Engineer: What is the target, and where does the antibody sit?

Analyst: It is a putative pre-16S rRNA nuclease from Mycoplasmopsis pulmonis, and the antibody Fv covers a patch of strands, loops and flanking helices. Every structure and binding change here is a computational prediction, not an observation.

Engineer: The target sequence is: MAKVMRKIALDLGTKSCGFAISDPISNSFAIPLENFFFEENNFKKVINKLKHYEKKYEFDTIILGYPLRMTGTRSERSIMVEEFEKLLRKTFSQRIVLVDERLSTVKAKAMLKETNISQSKIKEKKDSMAAALLLNYYLNNFLGVR

The starting heavy and light chains are: VH: QVQLQESGPGLVKPSETLSLTCTVSGFSISSNDWHWVRQAPGKGLEWLGVITKKGRTLYNTPFTSRLTISVDTSKNQFSLKLSSVTAADTAVYYCARFSSFGFDHWGQGTLVTVSS VL: EIVLTQSPDFQSVTPKEKVTITCRASQSVELSLHWYQQKPDQSPKLLIKHAFLLHSGIPSRFSGSGSGTDFTLTINSLEAEDAATYYCQQHLGRQITFGQGTKLEIK

Modelled complex:
């Protein structure tokens, strides 16, 4: 049985991080994991949580949501994510891919229309659903892109 | 709208091969993962296996030696073959699509009886 | 293999009552737990996805909760049409598994 290396996605905030992982069979869709809460800006705790997932799941790619303003310019949150990316690269050998959250929002709405899942209900319930939408966008549009 | 329809013989003799086809309409078969699930009379749902959009298969462990799932993209169909059947394989067989967040589309099911 | 155990196996219920069905996983499935309704001679119908998300077209009297190993499907005010068998299903592992089912009858 050929081994499928999974992809994990993070939706990072200042006090919380949503996690999602790709399906173990074919990397066809995202499975939300959890909303992880931590003390404001204590990103080392997010790193430790990701190390826990590394022991539990075999993934070769870390997808990190990149929140730009709708104008395409960098925001304070964009800068936070860039600093966290440096910490990821220092800690993990997996491929790290930044995914523009603007593009994922458009494609996620199209995908949700086909799957009959409510966008507002996902956002209302869990940050891990937002990570899953980001990962679904990556899996359907960028898988296999170098 | 995606629609799935199972077809095949309703009666199979013991030791022979059960063969079913699922015809998919309203969506390209090459863009999704497709599953077979069965249900013995009066019993629960049992996942049999999947064929992925890249042609990979994964089978439920008890069936790995007897089960083959395949796809025919030109007919927009995928198929099930279960060899060496016994009365325990009598069940309603469903084809299904797992899309993003669940089995959101199912065929109507076809009863296959294994009887001498 | 991740085993899903539902409780109860069977319940006779009265319309307008609140009904609770549980599903326990033998190991954590995170939020990857889905609920289905199956009426006699019909295909299963997706109700709840990822523990808490109501599928499109499903009445709001249905809700789901839980994470990890313990999950609950709730029918807040039972209607006669809700008589059916209910299944939980997980998709976190490589092997998809279903619970054994919970049959609800109207009495």
């Amino acid at each position: 049985m050929a081994k499928v290396m999974r992809k994990i996605a993070l939706d990072l905030g200042t006090k919380s991080c949503g996690f999602a992982i790709s399906d173990p069979i074919s990397n066809s869709f995202a499975i939300p994991l959890e909303n992880f809460f931590f003390e404001e800006n204590n990103f080392k705790k997010v790193i430790n949580k990701l190390k826990h997932y590394e022991k539990k799941y075999e993934f070769d790619t870390i997808i990190l949501g990149y929140p730009l303003r709708m104008t395409g310019t960098r925001s304070e949150r964009s800068i936070m994510v860039e600093e966290f990316e440096k910490l990821l690269r220092k800690t993990f050998s997996q491929r790290i891919v930044l995914v523009d959250e603007r593009l994922s929002t458009v494609k996620a709405k199209a995908m949700l229309k086909e799957t009959n899942i409510s966008q507002s209900k996902i956002k209302e319930k869990k940050d891990s659903m937002a990570a899953a939408l980001l990962l679904n966008y990556y899996l359907n549009n960028f898988l296999g892109v170098r | 709208q995606v629609q799935l329809q199972e077809s095949g013989p309703g009666l199979v003799k013991p030791s022979e091969t059960l063969s079913l086809t699922c015809t998919v309409s309203g969506f390209s078969i090459s863009s999704n993962d497709w599953h077979w699930v069965r249900q013995a009379p009066g019993k629960g749902l049992e996942w049999l296996g999947v064929i992925t959009k890249k042609g990979r298969t994964l089978y439920n462990t008890p069936f790995t030696s007897r089960l083959t799932i395949s796809v025919d993209t030109s007919k927009n169909q995928f198929s099930l073959k279960l060899s060496s059947v016994t009365a325990a394989d009598t069940a309603v067989y469903y084809c299904a699509r797992f899309s993003s967040f669940g089995f959101d589309h199912w065929g109507q099911g076809t009863l296959v009886t294994v009887s001498s | 293999e991740i085993v899903l155990t539902q409780s109860p196996d069977f319940q006779s219920v009265t319309p307008k009552e609140k009904v609770t069905i549980t599903c326990r996983a033998s190991q954590s499935v995170e939020l990857s737990l889905h609920w289905y309704q199956q009426k006699p001679d019909q295909s299963p119908k997706l109700l709840i996805k990822h523990a808490f998300l109501l599928h499109s077209g499903i009445p709001s009297r249905f809700s789901g909760s839980g994470s990890g190993t313990d999950f609950t499907l709730t029918i807040n005010s039972l209607e006669a049409e809700d008589a059916a068998t209910y299944y939980c299903q997980q998709h976190l592992g490589r092997q998809i598994t279903f619970g054994q089912g919970t049959k609800l009858e109207i009495k």

Numbering runs sequentially along each chain. What touches what?

Analyst: I call antibody residues heavy or light; all others are the target's. Heavy Val50 and Leu58 meet target Ile25, while heavy Phe98 and light His91 meet target Phe29. Light Glu30 forms a salt bridge with target Lys56.

Engineer: Is heavy Ser99 to Gln, with light Phe52 to Tyr and Gly93 to Leu, an improvement or a regression?

Analyst: Neither; predicted binding is on par. Light Tyr52 hydrogen-bonds to target Asn35 and the Lys125 backbone but leaves Lys126 and Met129. Light Leu93 reaches target Tyr57, and heavy Gln99 finds no steady partner. Gains and losses may cancel, and the start remains the working design.

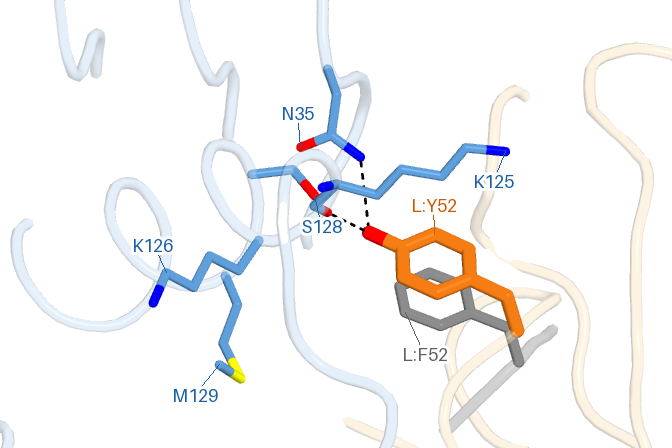
Light Phe52 to Tyr near target Asn35, Lys125 and Met129, with the old side chain gray, the new one orange and target residues blue. Throughout, dashed lines are the polar contacts of just the one model drawn; the text goes by what most predictions agree on, which may be fewer bonds.

Engineer: Would heavy Phe98 to Leu be an upgrade?

Analyst: Yes, a slight predicted upgrade. Both side chains rest against target Phe29 from CDR-H3, so this contact needs no aromatic ring. Leucine may fit more easily, though the contacts don't show why. It joins the working design.

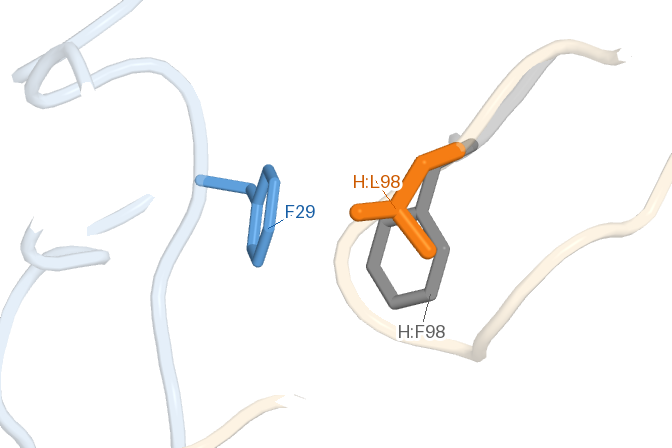
Heavy Phe98 to Leu beside target Phe29, with the old binder laid onto the new pose.

Engineer: Which way do light His91 to Tyr and Leu92 to Gln shift affinity?

Analyst: Neither way, by prediction. In CDR-L3, light Tyr91 keeps target Ile31 but loses Phe29. Light Gln92 trades target Ile31 for packing and a hydrogen bond with Tyr57. It looks like an even exchange, and neither is kept.

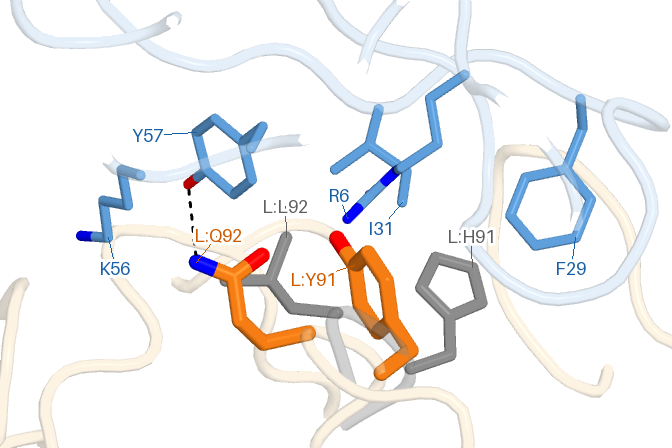
Light His91 to Tyr and Leu92 to Gln near target Phe29, Ile31 and Tyr57.

Engineer: Do heavy Asp33 to Arg, heavy Ser100 to His and light His50 to Phe make an improvement or a regression?

Analyst: A slight predicted regression, so they are dropped. In CDR-H1, heavy Arg33 turns a like-charge pairing with target Asp23 into a salt bridge. Heavy His100 keeps the hydrogen bond to target Asn136 but loses the one to the Ala30 backbone, and light Phe50 still meets target Pro32. The salt bridge apparently cannot offset the combined costs.

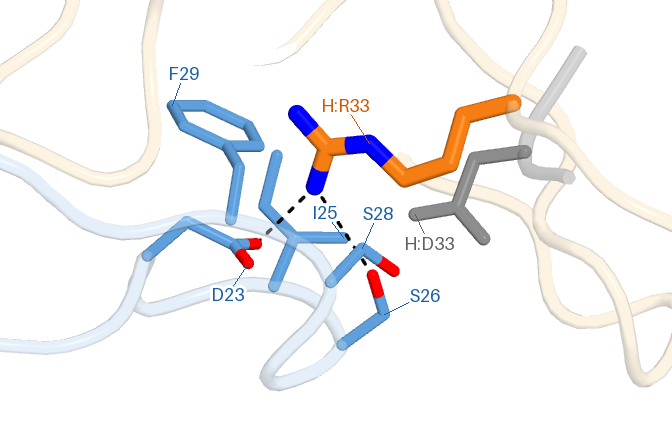
Heavy Asp33 to Arg among target Asp23, Ser26, Ser28 and Phe29.

Engineer: Suppose we swap light His50 to Met. Is that an upgrade?

Analyst: No, more of a wash in the model, so histidine stays. The flexible methionine in CDR-L2 touches target Ile31 as well as Pro32, but several heavy-chain hydrogen bonds disappear, perhaps cancelling the gain.

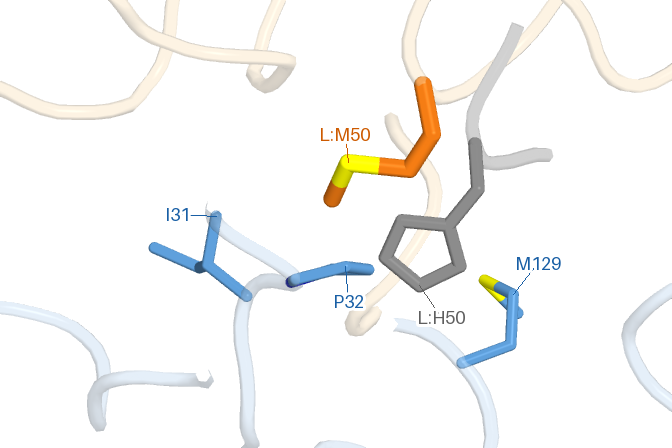
Light His50 to Met beside target Ile31 and Pro32.

Engineer: Where does affinity go with heavy Lys54 to Trp, Leu98 to Pro and Ser99 to Ile?

Analyst: It is predicted to stay level. Heavy Trp54 in CDR-H2 lies against target Ser26 and Arg146, where lysine only grazes Leu143. Heavy Pro98 keeps the contact with target Phe29, and heavy Ile99 adds another. With hydrogen bonds also shifting elsewhere, the extra packing brings no net gain, and none is kept.

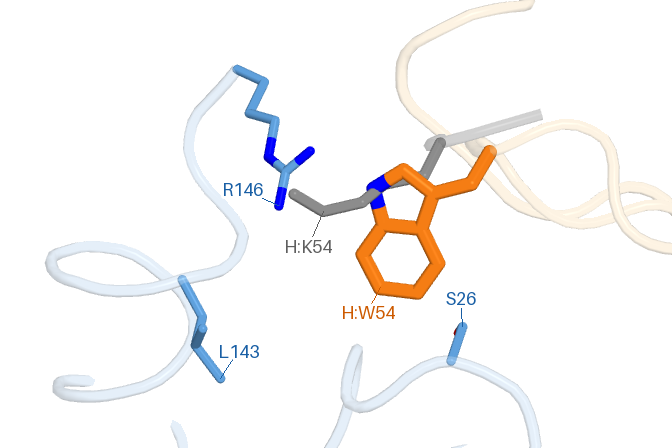
Heavy Lys54 to Trp near target Ser26, Leu143 and Arg146.

Engineer: Is heavy Ser100 to Val with light His50 to Ile an improvement or a regression?

Analyst: Probably a regression in predicted binding, so both are dropped. Valine has no hydroxyl, and it loses serine's hydrogen bonds to target Ala30 and Asn136 while hardly reaching Phe29. Light Ile50 retains target Pro32, but heavy Asp33 loses its hydrogen bonds. The missing polar contacts may matter, though neither swap is isolated.

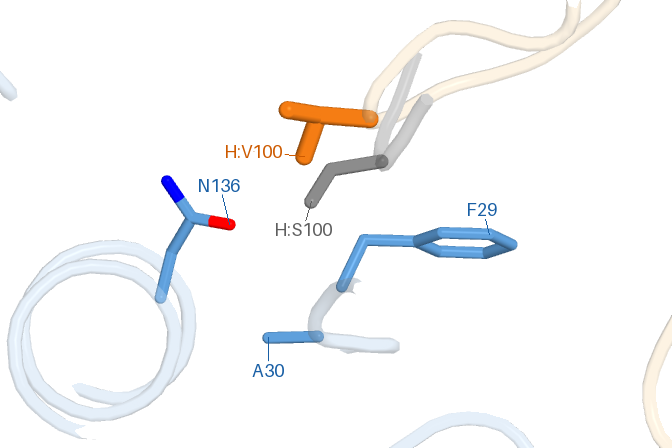
Heavy Ser100 to Val near target Phe29, Ala30 and Asn136.

Engineer: Would heavy Lys53 to Thr, with light Ser32 to Glu and Phe52 to Leu, be an upgrade?

Analyst: No, a large predicted downgrade, and all are discarded. Beforehand, heavy Lys53 touches target Ser28, light Ser32 grazes target Ile31, and light Phe52 lies against target Leu112, Lys125 and Met129. Afterward the antibody cannot be placed reliably, so contacts cannot identify the cause.

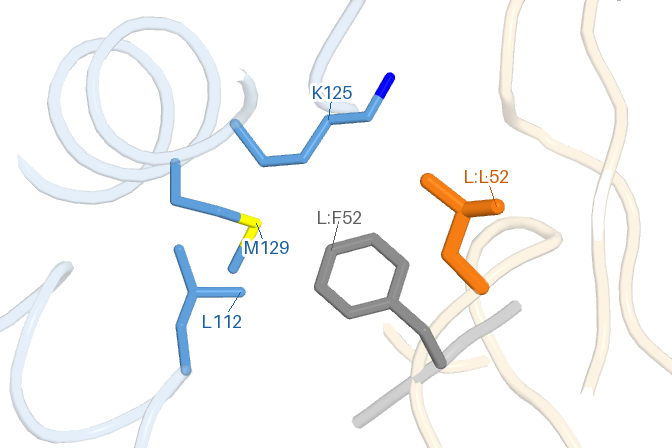
Light Phe52 to Leu with target Leu112, Lys125 and Met129.

Engineer: Predict how heavy Ser100 to Glu and light Glu30 to Asp shift affinity.

Analyst: Expect little change. Heavy Glu100 keeps target Phe29 and Asn136 but loses the Ala30 backbone bond. The shorter light Asp30 in CDR-L1 preserves the salt bridge to target Lys56, while sitting near the like charge of Glu34. The working design stands.

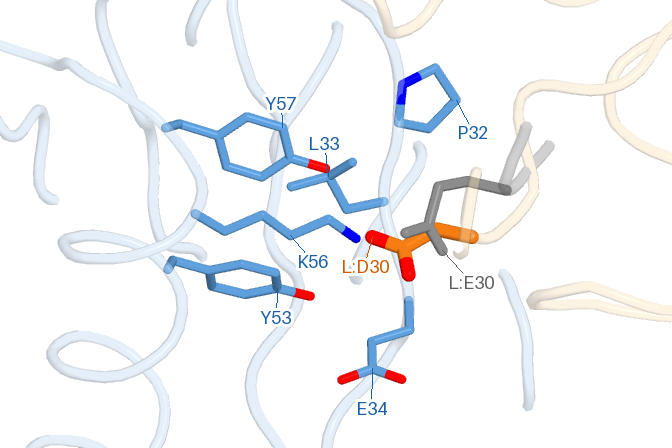
Light Glu30 to Asp near target Leu33, Glu34 and Lys56.

Engineer: Is heavy Asp33 to His alone an improvement or a regression?

Analyst: A large predicted regression, so aspartate stays. It hydrogen-bonds to target Ser26 and Ser28 despite the nearby Asp23. With histidine, no dependable binding arrangement emerges. Its rigid ring may suit this spot poorly, but that is inference.

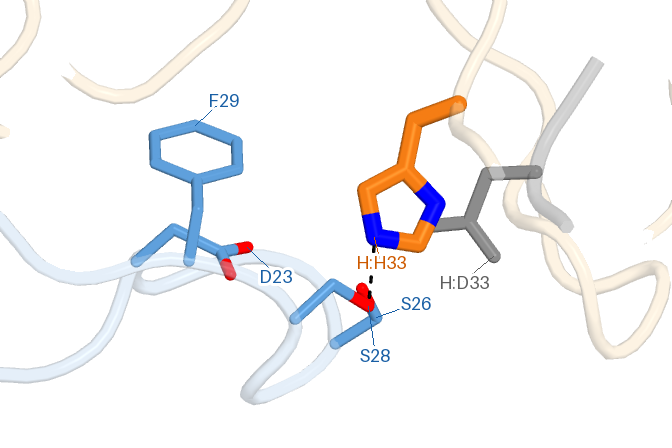
Heavy Asp33 to His with target Asp23, Ser26 and Ser28.

Engineer: Suppose we swap light His91 to Leu. An upgrade?

Analyst: No, a predicted wash, and it is not kept. Leucine adds target Pro24 to the Phe29 and Ile31 contacts, as suits a nonpolar patch. Two heavy-chain hydrogen bonds vanish, which may balance that.

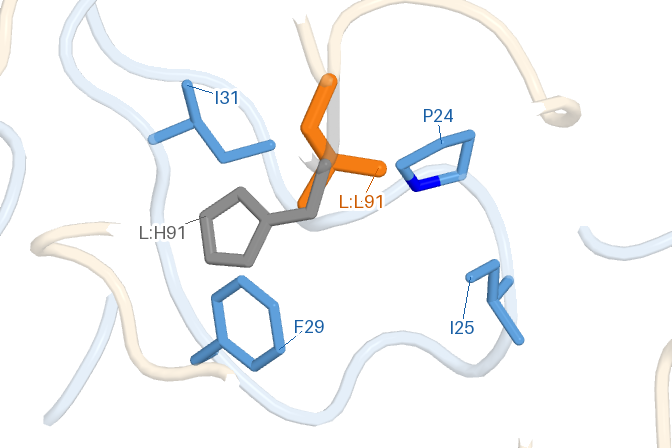
Light His91 to Leu among target Pro24, Phe29 and Ile31.

Engineer: Which way does affinity move with heavy Asp33 to Leu and light Leu31 to Thr?

Analyst: Neither way in the model. Heavy Leu33 gives up aspartate's hydrogen bonds, removes the like-charge pairing and rests on target Ser28 and Phe29. Light Thr31 replaces glancing contacts with a hydrogen bond to the target Pro32 backbone. Aspartate thus seems replaceable in this pairing, but neither swap is kept.

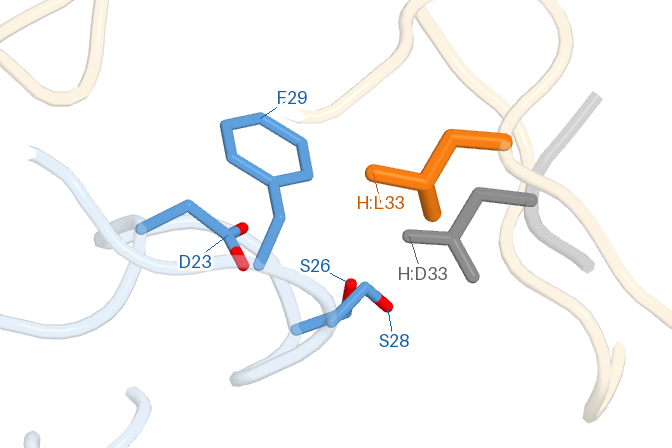
Heavy Asp33 to Leu near target Asp23, Ser28 and Phe29.

Engineer: Are heavy Arg56 to Lys and Ser100 to Gln an improvement or a regression?

Analyst: Neither; the design is computed to be on par and is set aside. Heavy Lys56 loses arginine's hydrogen bond to the target Ala2 backbone. Heavy Gln100 keeps target Phe29 and Asn136, loses Ala30 and reaches Met111, so a longer polar side chain appears tolerated.

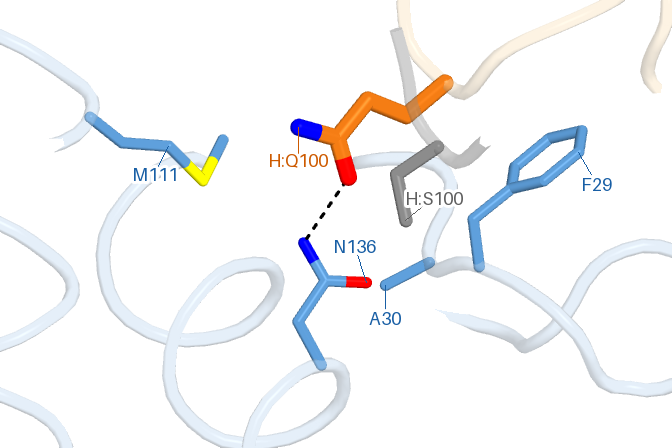
Heavy Ser100 to Gln near target Phe29, Met111 and Asn136.

Engineer: Would heavy Val50 to Leu, heavy Leu58 to Tyr and light Leu31 to Arg be an upgrade?

Analyst: No, a slight predicted downgrade. Both CDR-H2 positions still touch target Ile25, and the tyrosine adds Val4, Ser26 and a hydrogen bond to the Ile25 backbone. Light Arg31 only brushes target Leu33. Its unpaired charge or contacts lost elsewhere may outweigh the additions. The working design stands.

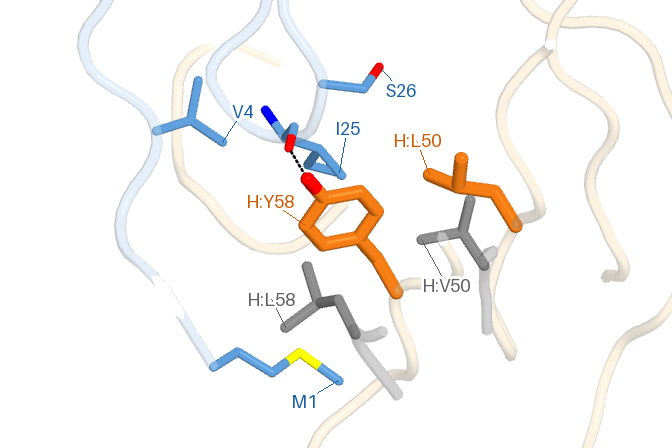
Heavy Val50 to Leu and Leu58 to Tyr near target Val4, Ile25 and Ser26.

Engineer: Predict the direction for heavy Ser100 to Glu with light Leu92 to Ile.

Analyst: Upward; predicted affinity rises greatly, and both enter the working design. Light position 92 moves from target Ile31 to Tyr57, and its backbone hydrogen-bonds to Arg6. Light His91 gains target Pro24 and Ile25. Heavy Glu100 keeps target Phe29 without serine's hydrogen bonds. Since the same glutamate is neutral alongside light Asp30, a reseated CDR-L3 is a plausible cause, but neither swap is tested alone.

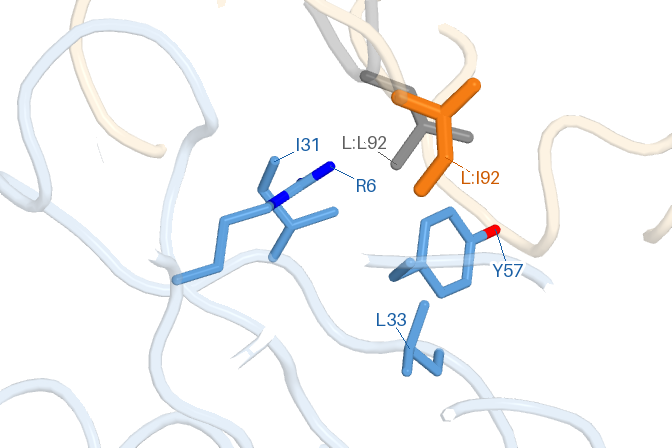
Light Leu92 to Ile near target Arg6, Ile31 and Tyr57.

Engineer: Do heavy Arg56 to Asn, heavy Ser99 to Thr and light Gly93 to Thr give an improvement or a regression?

Analyst: A predicted improvement, and all are kept. Heavy Asn56 loses the bond to the target Ala2 backbone and only skims Met1. Heavy Thr99 and light Thr93 graze target Phe29 and Pro24 respectively, as their predecessors do. The contacts don't explain the gain, though branched threonines might steady the loops.

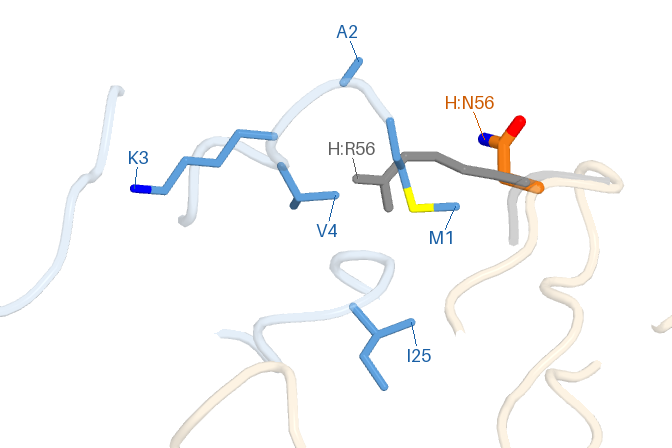
Heavy Arg56 to Asn near target Met1 and Ala2.

Engineer: Which design is best overall?

Analyst: This last one, with heavy Asn56, Leu98, Thr99 and Glu100, plus light Ile92 and Thr93. It is predicted to bind far better than the start, with a confidently modelled interface.

Its sequence is: VH: QVQLQESGPGLVKPSETLSLTCTVSGFSISSNDWHWVRQAPGKGLEWLGVITKKGNTLYNTPFTSRLTISVDTSKNQFSLKLSSVTAADTAVYYCARLTEFGFDHWGQGTLVTVSS VL: EIVLTQSPDFQSVTPKEKVTITCRASQSVELSLHWYQQKPDQSPKLLIKHAFLLHSGIPSRFSGSGSGTDFTLTINSLEAEDAATYYCQQHITRQITFGQGTKLEIK

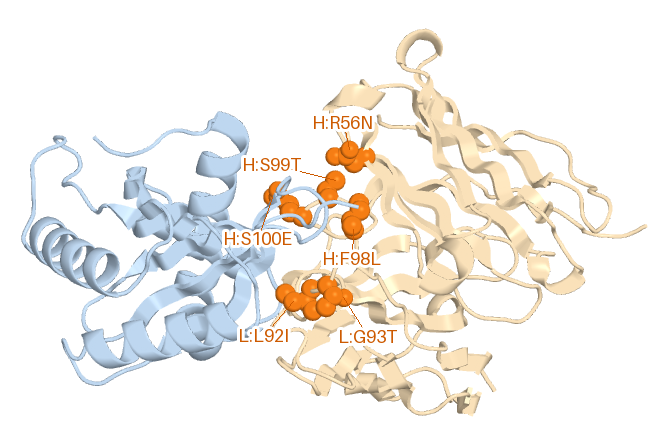
The whole final complex, with the target pale blue, the binder pale orange and side chains that differ from the start as orange spheres.

Engineer: So what does this target want from a binder?

Analyst: The predictions favor close packing along target Pro24 to Leu33. Heavy Leu98, heavy Glu100 and light His91 surround target Phe29, with leucine slightly preferred to phenylalanine at heavy 98. Heavy Val50 covers target Ile25, and light Leu31 and His50 cover target Pro32. At the flanks, nonpolar light Ile92 meets target Tyr57, and light Phe52 and Leu53 meet target Met129.

Polar anchors complete the modelled fit: an acid at light 30 for target Lys56, heavy Asp33 for target Ser26, and light Arg94 for the target Pro24 backbone. The largest predicted gain comes from light Ile92 and heavy Glu100 together, with more from heavy Asn56 and the two threonines as a group.

The predictions argue most directly against histidine at heavy 33. They also strongly disfavor combining heavy Thr53 with light Glu32 and Leu52, and probably heavy Val100 with light Ile50. Avoid adding bulk merely to collect contacts, since extra packing or even a new salt bridge can accompany level or slightly weaker predicted binding.